# Fitting a minibinder to a pyridoxamine 5'-phosphate oxidase family protein

The surface this binder covers is a sheet of largely nonpolar strands, bordered by loops carrying prolines and charged residues. It belongs to a pyridoxamine 5'-phosphate oxidase family protein from Acidimicrobiia. All structures and binding changes described here are computed, with none measured in the lab.

Target sequence: MSKAVDLDQLATVIGEFPFAFLVSVAEDASPHVLSVLPRFESGTLVVDGVGRHTQANVGASGRATLVWPPTDPADFSLIVDGAATCVGSTLRIEPTSGIYHRPAVDADGTRTGSDCAPISSPTP

Starting binder, 65 residues: QSREERRDEAKRRLIFLLLEAAEQIGAKALREAVREVEDDGDVSLDELFRAVSRPLPRLSFARRF

Computed backbone of the complex, before any changes:
């Protein structure tokens, strides 16, 4: 299940994850991944130290995706996609969409698909 | 099928592999598996598949590649 993320909340919500995976795809459709520690600067996600494959993939596609897996496997993952550029080994992503995702389970705990949950503000 | 569609499919497959693996072995163990097989700061899908398939041969991704 997937639910859209309020991009205005992104700086706060990424702080709840210890790390992310950065995903990019080559022109020949070969996907690549690396583990990264993204930071948020003025509406932009910034990743330092990306490798040559990521640089080439972003140069060709103009896109990248960040995936924050949950520490507890029952919690939601955060997935953010956006327009991306590299300058040297520094990657910048302008977020265009974000979703929370987790596997769905039935009442007895058997996995049946994927759940989506609303992004909620804490309310008293 | 367009070039953009092939890229999007490949992206989705890798993302779901990452999510499935994180559920089964834990996010920290998955991070370490990815970092063990990184070459020049990146991991290809084939390298990741090999790294996570050894401990979890039942992964959906492992059966489909």
């Amino acid at each position: 299940m997937s639910k859209a993320v309020d991009l205005d909340q992104l700086a706060t919500v990424i702080g709840e994850f210890p790390f992310a995976f950065l995903v990019s795809v080559a022109e020949d459709a070969s996907p690549h991944v690396l583990s990264v520690l993204p930071r948020f600067e003025s509406g932009t996600l910034v990743v330092d130290g990306v490798g040559r494959h990521t640089q080439a993939n972003v140069g060709a596609s103009g896109r990248a995706t960040l995936v924050w897996p949950p520490t507890d496997p029952a919690d939601f993952s955060l997935i953010v996609d956006g327009a991306a550029t590299c300058v040297g080994s520094t990657l910048r992503i302008e977020p265009t969409s974000g979703i929370y995702h987790r596997p769905a389970v039935d009442a007895d705990g058997t996995r049946t698909g994927s759940d989506c949950a609303p992004i909620s503000s804490p309310t008293p | 099928q367009s070039r953009e569609e092939r890229r999007d499919e490949a992206k989705r497959r890798l993302i779901f592999l990452l999510l499935e693996a994180a559920e089964q072995i834990g996010a920290k163990a998955l991070r370490e598996a990815v970092r063990e097989v990184e070459d020049d700061g990146d991991v290809s899908l084939d390298e990741l598949f090999r790294a996570v398939s050894r401990p979890l041969p039942r992964l959906s991704f492992a059966r489909r590649f």

The binder lays its first two helices across the sheet and runs the following loop along one edge. Each round makes substitutions in the reference, the best binder so far.

## Round 1

The binder's Lys11, in helix 1, forms a salt bridge with target Asp81, while its loop residue Asp42 hydrogen-bonds to target His53 and Thr54. What do p.Lys11Arg and p.Asp42Pro do?

Predicted affinity is higher, and this design becomes the reference. Arg11 only grazes the target around Asp81, as Pro42 does around His32 and His53. These light contacts don't explain the gain, though proline may stiffen the loop in a useful shape.

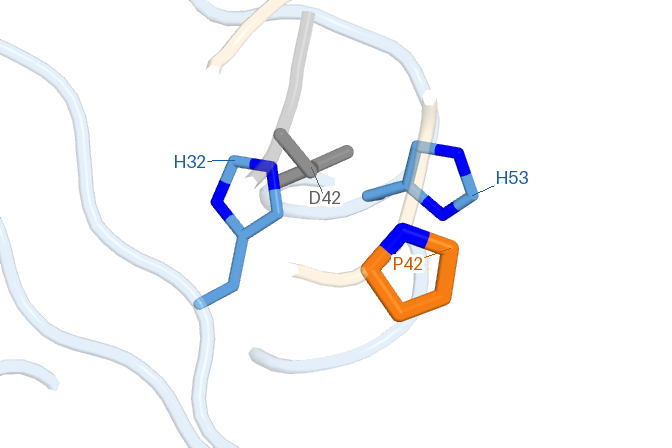
The p.Asp42Pro substitution, with the old binder laid onto the new pose, the old side chain gray, the new one orange, and target His32 and His53 blue. Dashes in these pictures mark polar contacts in a single prediction; only those that persist from model to model count as bonds in the text.

## Round 2

Binder Arg6 brushes target Ala29, Glu23 meets target Pro103 and Arg111, and Arg35 hydrogen-bonds to target Ser35. How do p.Arg6Gln, p.Glu23Asp and p.Arg35Met fare?

Computed binding is about the same, so the reference stays. Asp23 keeps the salt bridge to target Arg111, suggesting that a shorter acid suffices. Met35 gives up the hydrogen bond at no evident net cost.

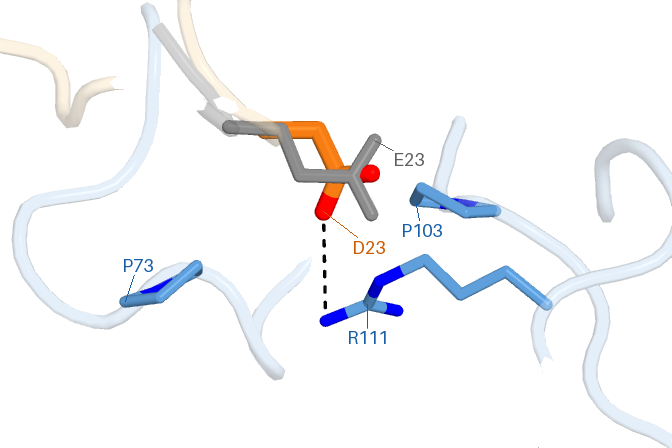
The p.Glu23Asp substitution beside target Pro73, Pro103 and Arg111.

## Round 3

Along binder helix 1, Ala10 touches target Ala29, Leu14 sits on target Val23, Pro31 and Val33, and Leu19 meets target Ile79 and His101. What follows from p.Ala10Gly, p.Leu14Met and p.Leu19Ser?

The trio is expected to enhance affinity and is carried into the reference. Met14 keeps leucine's partners and adds target His32, while Ser19 lies against target Pro103. Flexible methionine may fit the sheet better, but its contribution is not isolated.

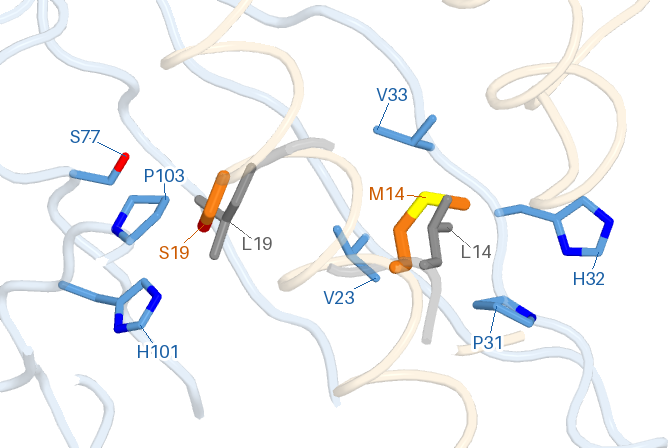
The p.Leu14Met and p.Leu19Ser substitutions with target Val23, Pro31, His32, Val33, His101 and Pro103.

## Round 4

Binder Glu23 pairs with target Arg111, whereas binder Val37 has no lasting target contact. Where do p.Glu23Arg and p.Val37Ala lead?

Computed binding goes down sharply. The pose shifts, and Arg23 hydrogen-bonds to target Ser77 and nearby backbone. These new bonds probably cannot make up for reversing a charge that complemented the target's arginine.

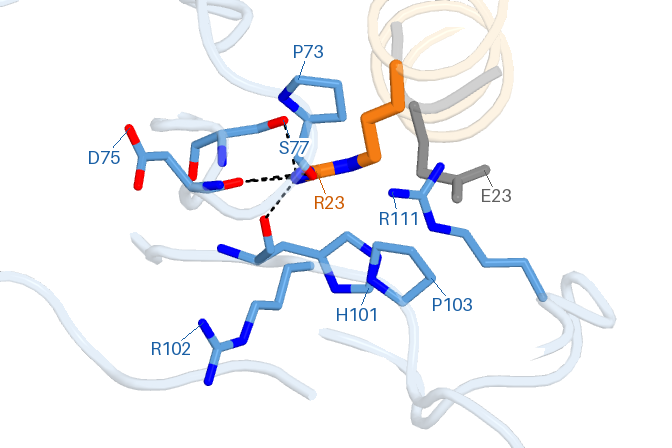
The p.Glu23Arg substitution among target Pro73, Asp75, Ser77, His101 and Arg111.

## Round 5

The binder's Ser19 and Glu23 rest on target Pro103, and its Arg35 now just skims target Ser35. What about p.Ser19Leu, p.Glu23Arg and p.Arg35Gln?

Predicted affinity is lower. Leu19 reaches target Ile79 and His101, and Gln35 hydrogen-bonds to target Ser35. Arg23 again lacks the salt bridge to target Arg111, a likely source of the loss.

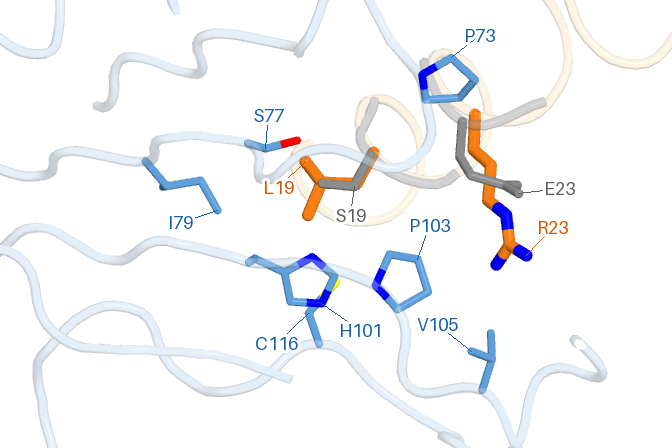
The p.Ser19Leu and p.Glu23Arg substitutions near target Ile79, His101 and Pro103.

## Round 6

Binder Arg11 lies against target Thr65 and Asp81, Ala22 grazes target Pro69 and Pro73, and Val34 covers target Phe21 and Leu34. What happens with p.Arg11Glu, p.Ala22Phe and p.Val34Ile?

By the model, this design is far less likely to bind. Glu11 pairs with target Arg63 but brings a negative charge close to Asp81, and Phe22 presses on target Pro69 and Pro70. Repulsion and crowding are both plausible, while Ile34 still covers target Phe21.

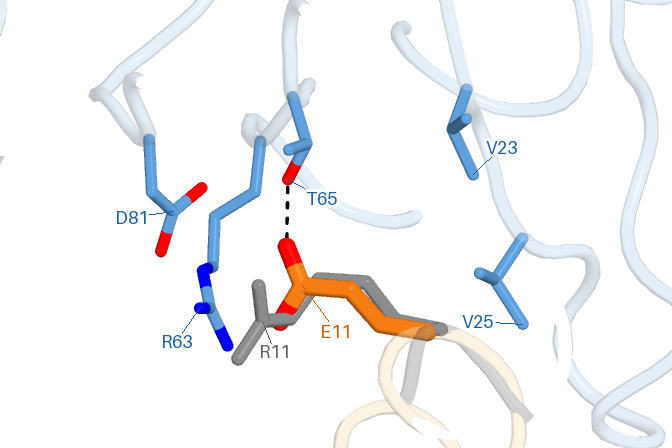
The p.Arg11Glu substitution beside target Arg63, Thr65 and Asp81.

## Round 7

The binder's small Ala22 sits by target Pro69 and Pro73, and its neighbour Glu23 pairs with target Arg111. How does the interface respond to p.Ala22Ile and p.Glu23Arg?

Predicted affinity is much lower. Ile22 contacts target Pro69 and Pro70, and Arg23 approaches the like charge of target Arg102. Bulk beside the prolines may compound the charge mismatch.

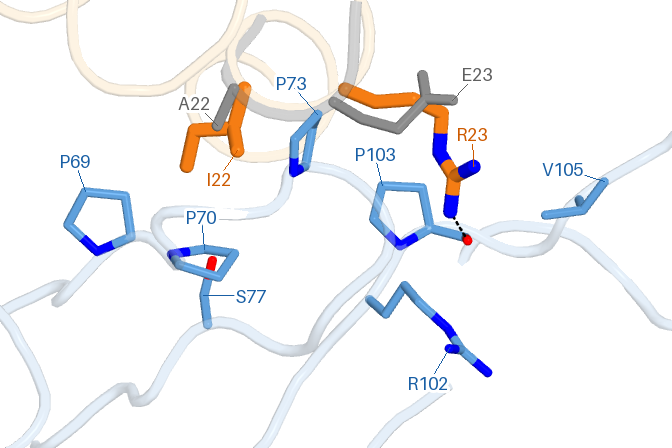
The p.Ala22Ile and p.Glu23Arg substitutions with target Pro69, Pro70, Arg102 and Pro103.

## Round 8

Binder Gly10 skims target Ala29 and Pro31, Met14 spans target Val23 and Pro31 through Val33, and Arg64 lies near target Arg111. What comes of p.Gly10Ala, p.Met14Ala and p.Arg64Asn?

They are expected to reduce affinity greatly. Ala10 meets target Ala29 and Asn64 removes a like-charge pairing, but Ala14 scarcely reaches the sheet. Lost nonpolar packing at binder position 14 is the likeliest cause.

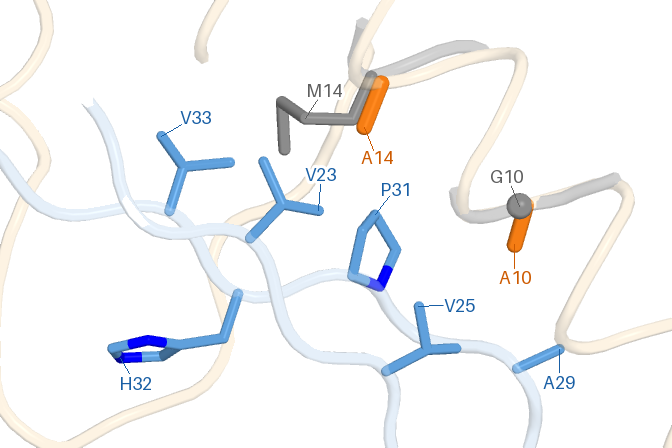
The p.Met14Ala and p.Gly10Ala substitutions over target Val23, Ala29, Pro31 and Val33.

## Round 9

Binder Arg3 forms a salt bridge with target Glu27, Arg35 brushes target Ser35, and Pro42 nestles against target His32, Leu34 and His53. What is the effect of p.Arg3His, p.Arg35Tyr and p.Pro42Lys?

Computed binding falls steeply. His3 bonds to the backbone of target Glu27, Tyr35 rests on target Ser35, and Lys42 pairs with target Asp28. Binder Val43 loses its backbone hydrogen bond to target Val33, suggesting that the loop no longer sits well on the sheet's edge.

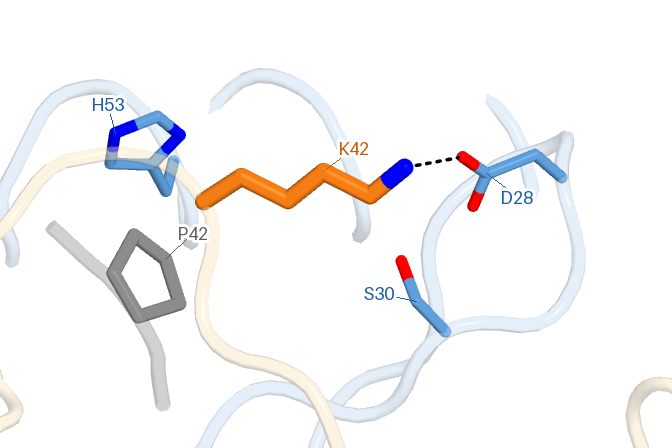
The p.Pro42Lys substitution near target Asp28, Ser30 and His53, with the old binder laid onto the new pose.

## Round 10

Arg7 in binder helix 1 lies across target Val25, Ala29 and Ser61, and Val34 in helix 2 meets target Phe21 and Leu34. What do p.Arg7Thr and p.Val34Ala bring?

The model finds binding far less likely and cannot place the binder reliably. There are no new contacts to interpret, but shortening both side chains plausibly removes support from both helices.

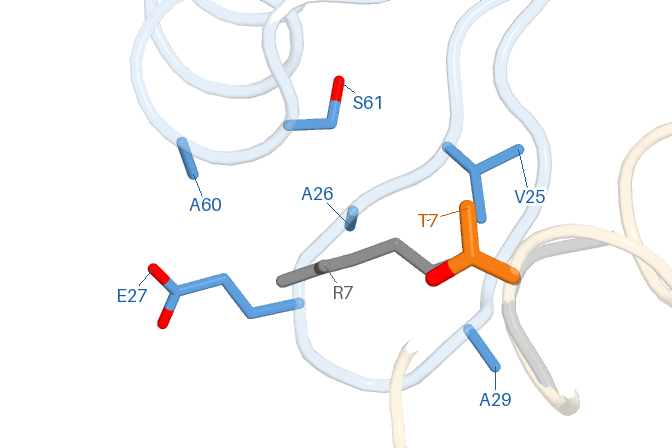
The p.Arg7Thr site near target Val25, Ala29 and Ser61.

## Round 11

Binder Ser19 touches target Pro103, while Asp39 in the binder's loop has no regular partner. How do p.Ser19Leu and p.Asp39Arg compare with the reference?

Predicted affinity is essentially unchanged, and the reference is kept. Leu19 returns to target Ile79 and His101, and Arg39 stays unengaged. Position 19 apparently accepts either residue, so serine probably did not drive the gain in round 3.

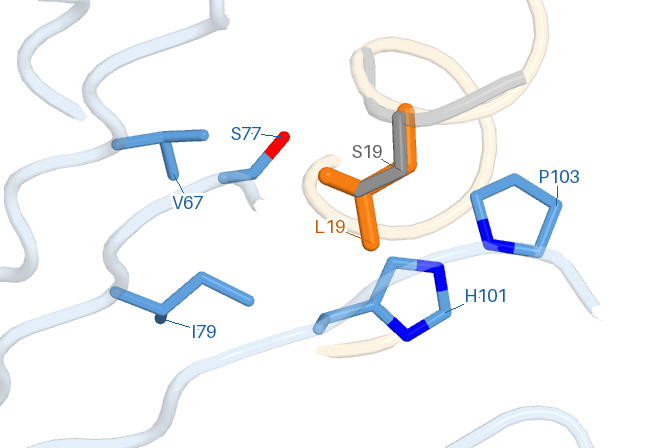
The p.Ser19Leu substitution beside target Ile79, His101 and Pro103.

## Round 12

Binder Val34 covers target Phe21 and Leu34, Glu38 hydrogen-bonds to target Ser35, and Leu45 shares a backbone hydrogen bond with target Pro31. What results from p.Val34Ile, p.Glu38Pro and p.Leu45Asp?

A large drop in computed binding follows, and the pose shifts. Ile34 keeps valine's partners, but Pro38 loses contact and Asp45 hardly reaches target Pro31. Proline may distort the end of helix 2, and aspartate is a poor replacement for leucine's nonpolar surface.

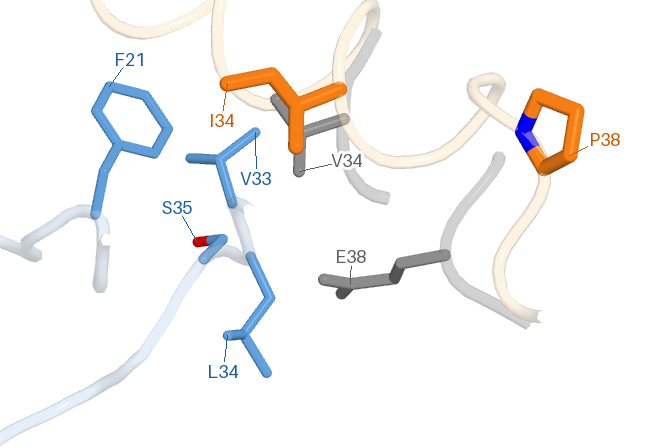
The p.Val34Ile and p.Glu38Pro substitutions with target Phe21, Val33, Leu34 and Ser35.

## Round 13

Binder Arg7 rests on target Val25, Ala29 and Ser61, Glu20 pairs with target Arg111, and Ser44 grazes target Pro31 and His32. What should we expect of p.Arg7Ala, p.Glu20Met and p.Ser44Asp?

Predicted affinity is far lower. Ala7 keeps only faint contact, Met20 touches target Arg111 without a salt bridge, and Asp44 has no stable partner. Losses of packing and charge pairing probably add together.

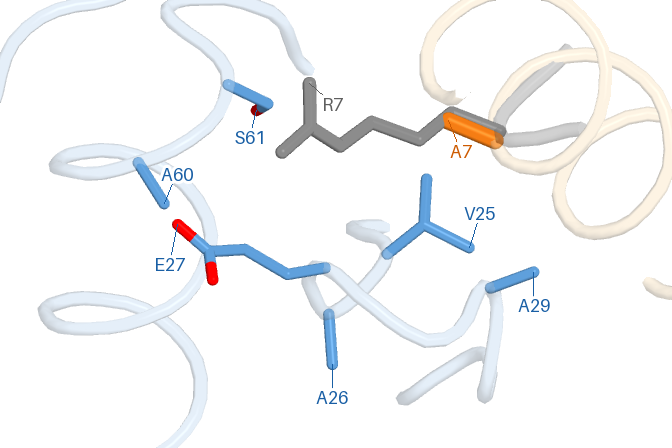
The p.Arg7Ala substitution near target Val25, Ala29 and Ser61.

## Round 14

Binder Ile15 meets target Ile79, and Arg64 in binder helix 4 sits near the like charge of target Arg111. What do p.Ile15Trp and p.Arg64Trp change?

The pair is expected to reduce affinity substantially. Trp15 spreads over target Thr65, Ile79, Ile99 and His101, and Trp64 finds target Cys116 and Pro118. The pose shifts, however, and binder Met14 and Pro42 leave target His32. The large rings seem to gain local contacts at the expense of the overall fit.

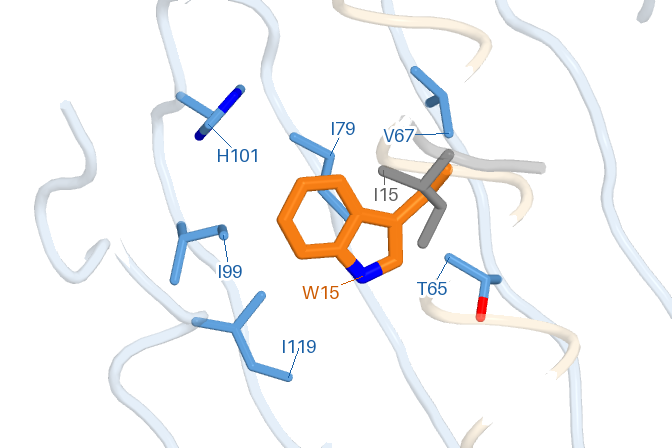
The p.Ile15Trp substitution among target Thr65, Ile79, Ile99 and His101.

## Round 15

The binder's Leu18 and Leu30 share target Phe21, with Leu18 also touching target Val33 and Val67, while its Ala22 borders the target's prolines. How do p.Leu18Phe, p.Ala22Gln and p.Leu30Ile turn out?

Binding becomes much less likely by the model, which yields no dependable pose. Packing around target Phe21 may depend on shape as well as nonpolar character, though the larger residue at binder position 22 could also contribute.

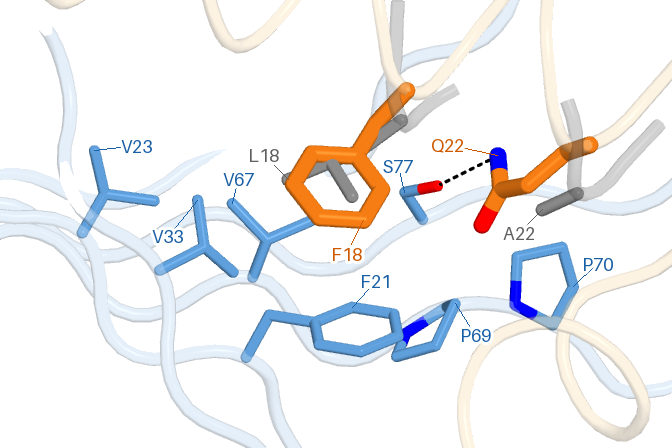
The p.Leu18Phe and p.Ala22Gln sites with target Phe21, Val33, Val67 and Pro69.

## Round 16

Binder Ser19 and Glu20 touch target Pro103, Glu20 also pairs with target Arg111, and Ser44 skims target Pro31 and His32. Where do p.Ser19Leu, p.Glu20Met and p.Ser44Asp take the design?

Computed binding goes down. Leu19 meets target Ile79 and His101, but neither Met20 nor Asp44 holds a contact, so the missing salt bridge is a reasonable suspect. Round 13 shares these last two substitutions and falls further, hinting that binder Arg7 matters too.

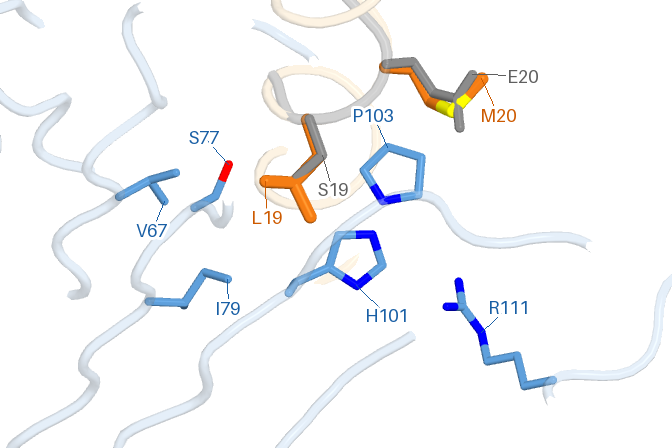
The p.Ser19Leu and p.Glu20Met substitutions near target Ile79, His101, Pro103 and Arg111.

## Round 17

In binder helix 2, Leu30 leans on target Phe21, and Glu38 touches target Leu34 while hydrogen-bonding to Ser35. What happens after p.Leu30Asn and p.Glu38Asp?

Predicted affinity drops a long way, and the binder's placement is uncertain. Polar asparagine probably suits the aromatic ring poorly, and aspartate may be too short to reach the target's serine.

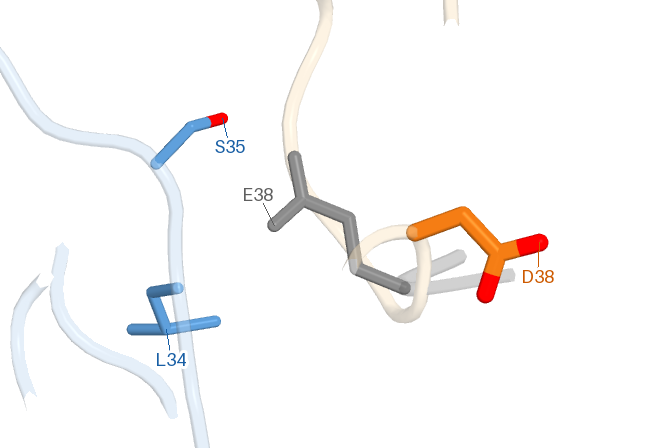
The p.Glu38Asp site beside target Leu34 and Ser35.

## Round 18

Binder Gly10 lies lightly on target Ala29 and Pro31, while Leu18 and Leu30 both contact target Phe21. What about p.Gly10Trp, p.Leu18Met and p.Leu30Lys?

This combination is expected to reduce affinity severely, and no trustworthy pose emerges. Tryptophan may lack room, and lysine would put a charge on a nonpolar patch. The effect of methionine cannot be separated from theirs.

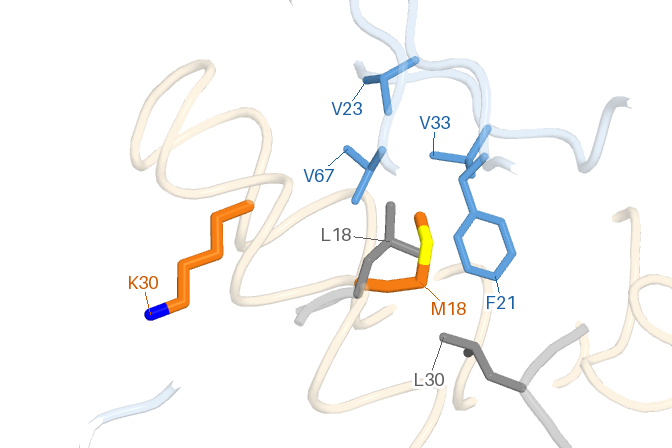
The p.Leu18Met and p.Leu30Lys sites with target Phe21, Val23, Val33 and Val67.

## Round 19

Binder Arg6 grazes target Asp28 and Ala29, while Val43 and Leu45 form backbone hydrogen bonds with target Val33 and Pro31, respectively. How do p.Arg6Val, p.Val43Ile and p.Leu45Val fare?

Computed binding goes down markedly. Val6 rests on target Ala29, Ile43 switches its backbone bond to target Pro31, and Val45 only brushes that proline. Even conservative substitutions appear able to pull the loop out of register.

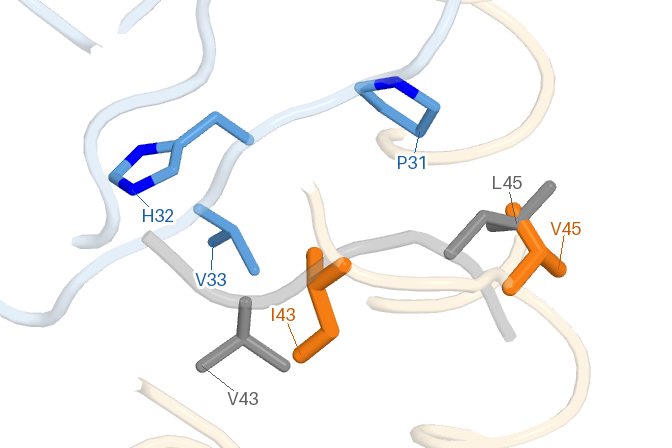
The p.Val43Ile and p.Leu45Val substitutions along target Pro31, His32 and Val33.

## What this target wants from a binder

The best design comes from round 3 and carries p.Ala10Gly, p.Lys11Arg, p.Leu14Met, p.Leu19Ser and p.Asp42Pro. Its predicted affinity is far higher than the starting binder's, and its interface is modelled with confidence.

Final binder: QSREERRDEGRRRMIFLLSEAAEQIGAKALREAVREVEDDGPVSLDELFRAVSRPLPRLSFARRF

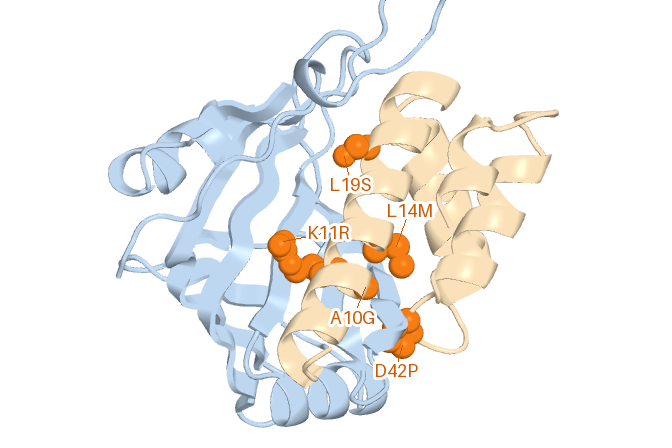
The whole final complex, with the target pale blue, the binder pale orange and the side chains that differ from the start as orange spheres.

The predictions favor a closely fitted nonpolar centre: binder Met14 over target Val23 and Pro31 through Val33, and binder Leu18, Leu30 and Val34 around target Phe21. Along the sheet's edge, they favor binder Pro42 followed by backbone pairing through Val43 and Leu45, with Glu38 reaching target Ser35.

At the rim, they favor acids at binder positions 20 and 23 facing target Arg111, with either glutamate or aspartate at 23. Arginine appears to suit position 11, near target Asp81, and position 7, where its long side chain lies across target Val25 and Ala29. Binder positions 6, 19, 35 and 39 look more tolerant.

Because the substitutions come in groups, these individual preferences remain inferences. Taken together, the predictions argue against shrinking binder positions 7 or 14, adding bulk at 15 or 22, placing arginine at 23 or an acid at 11, making 30 or 45 polar, and disturbing the loop. They favor keeping both helices and the loop seated together over adding contacts at any one site.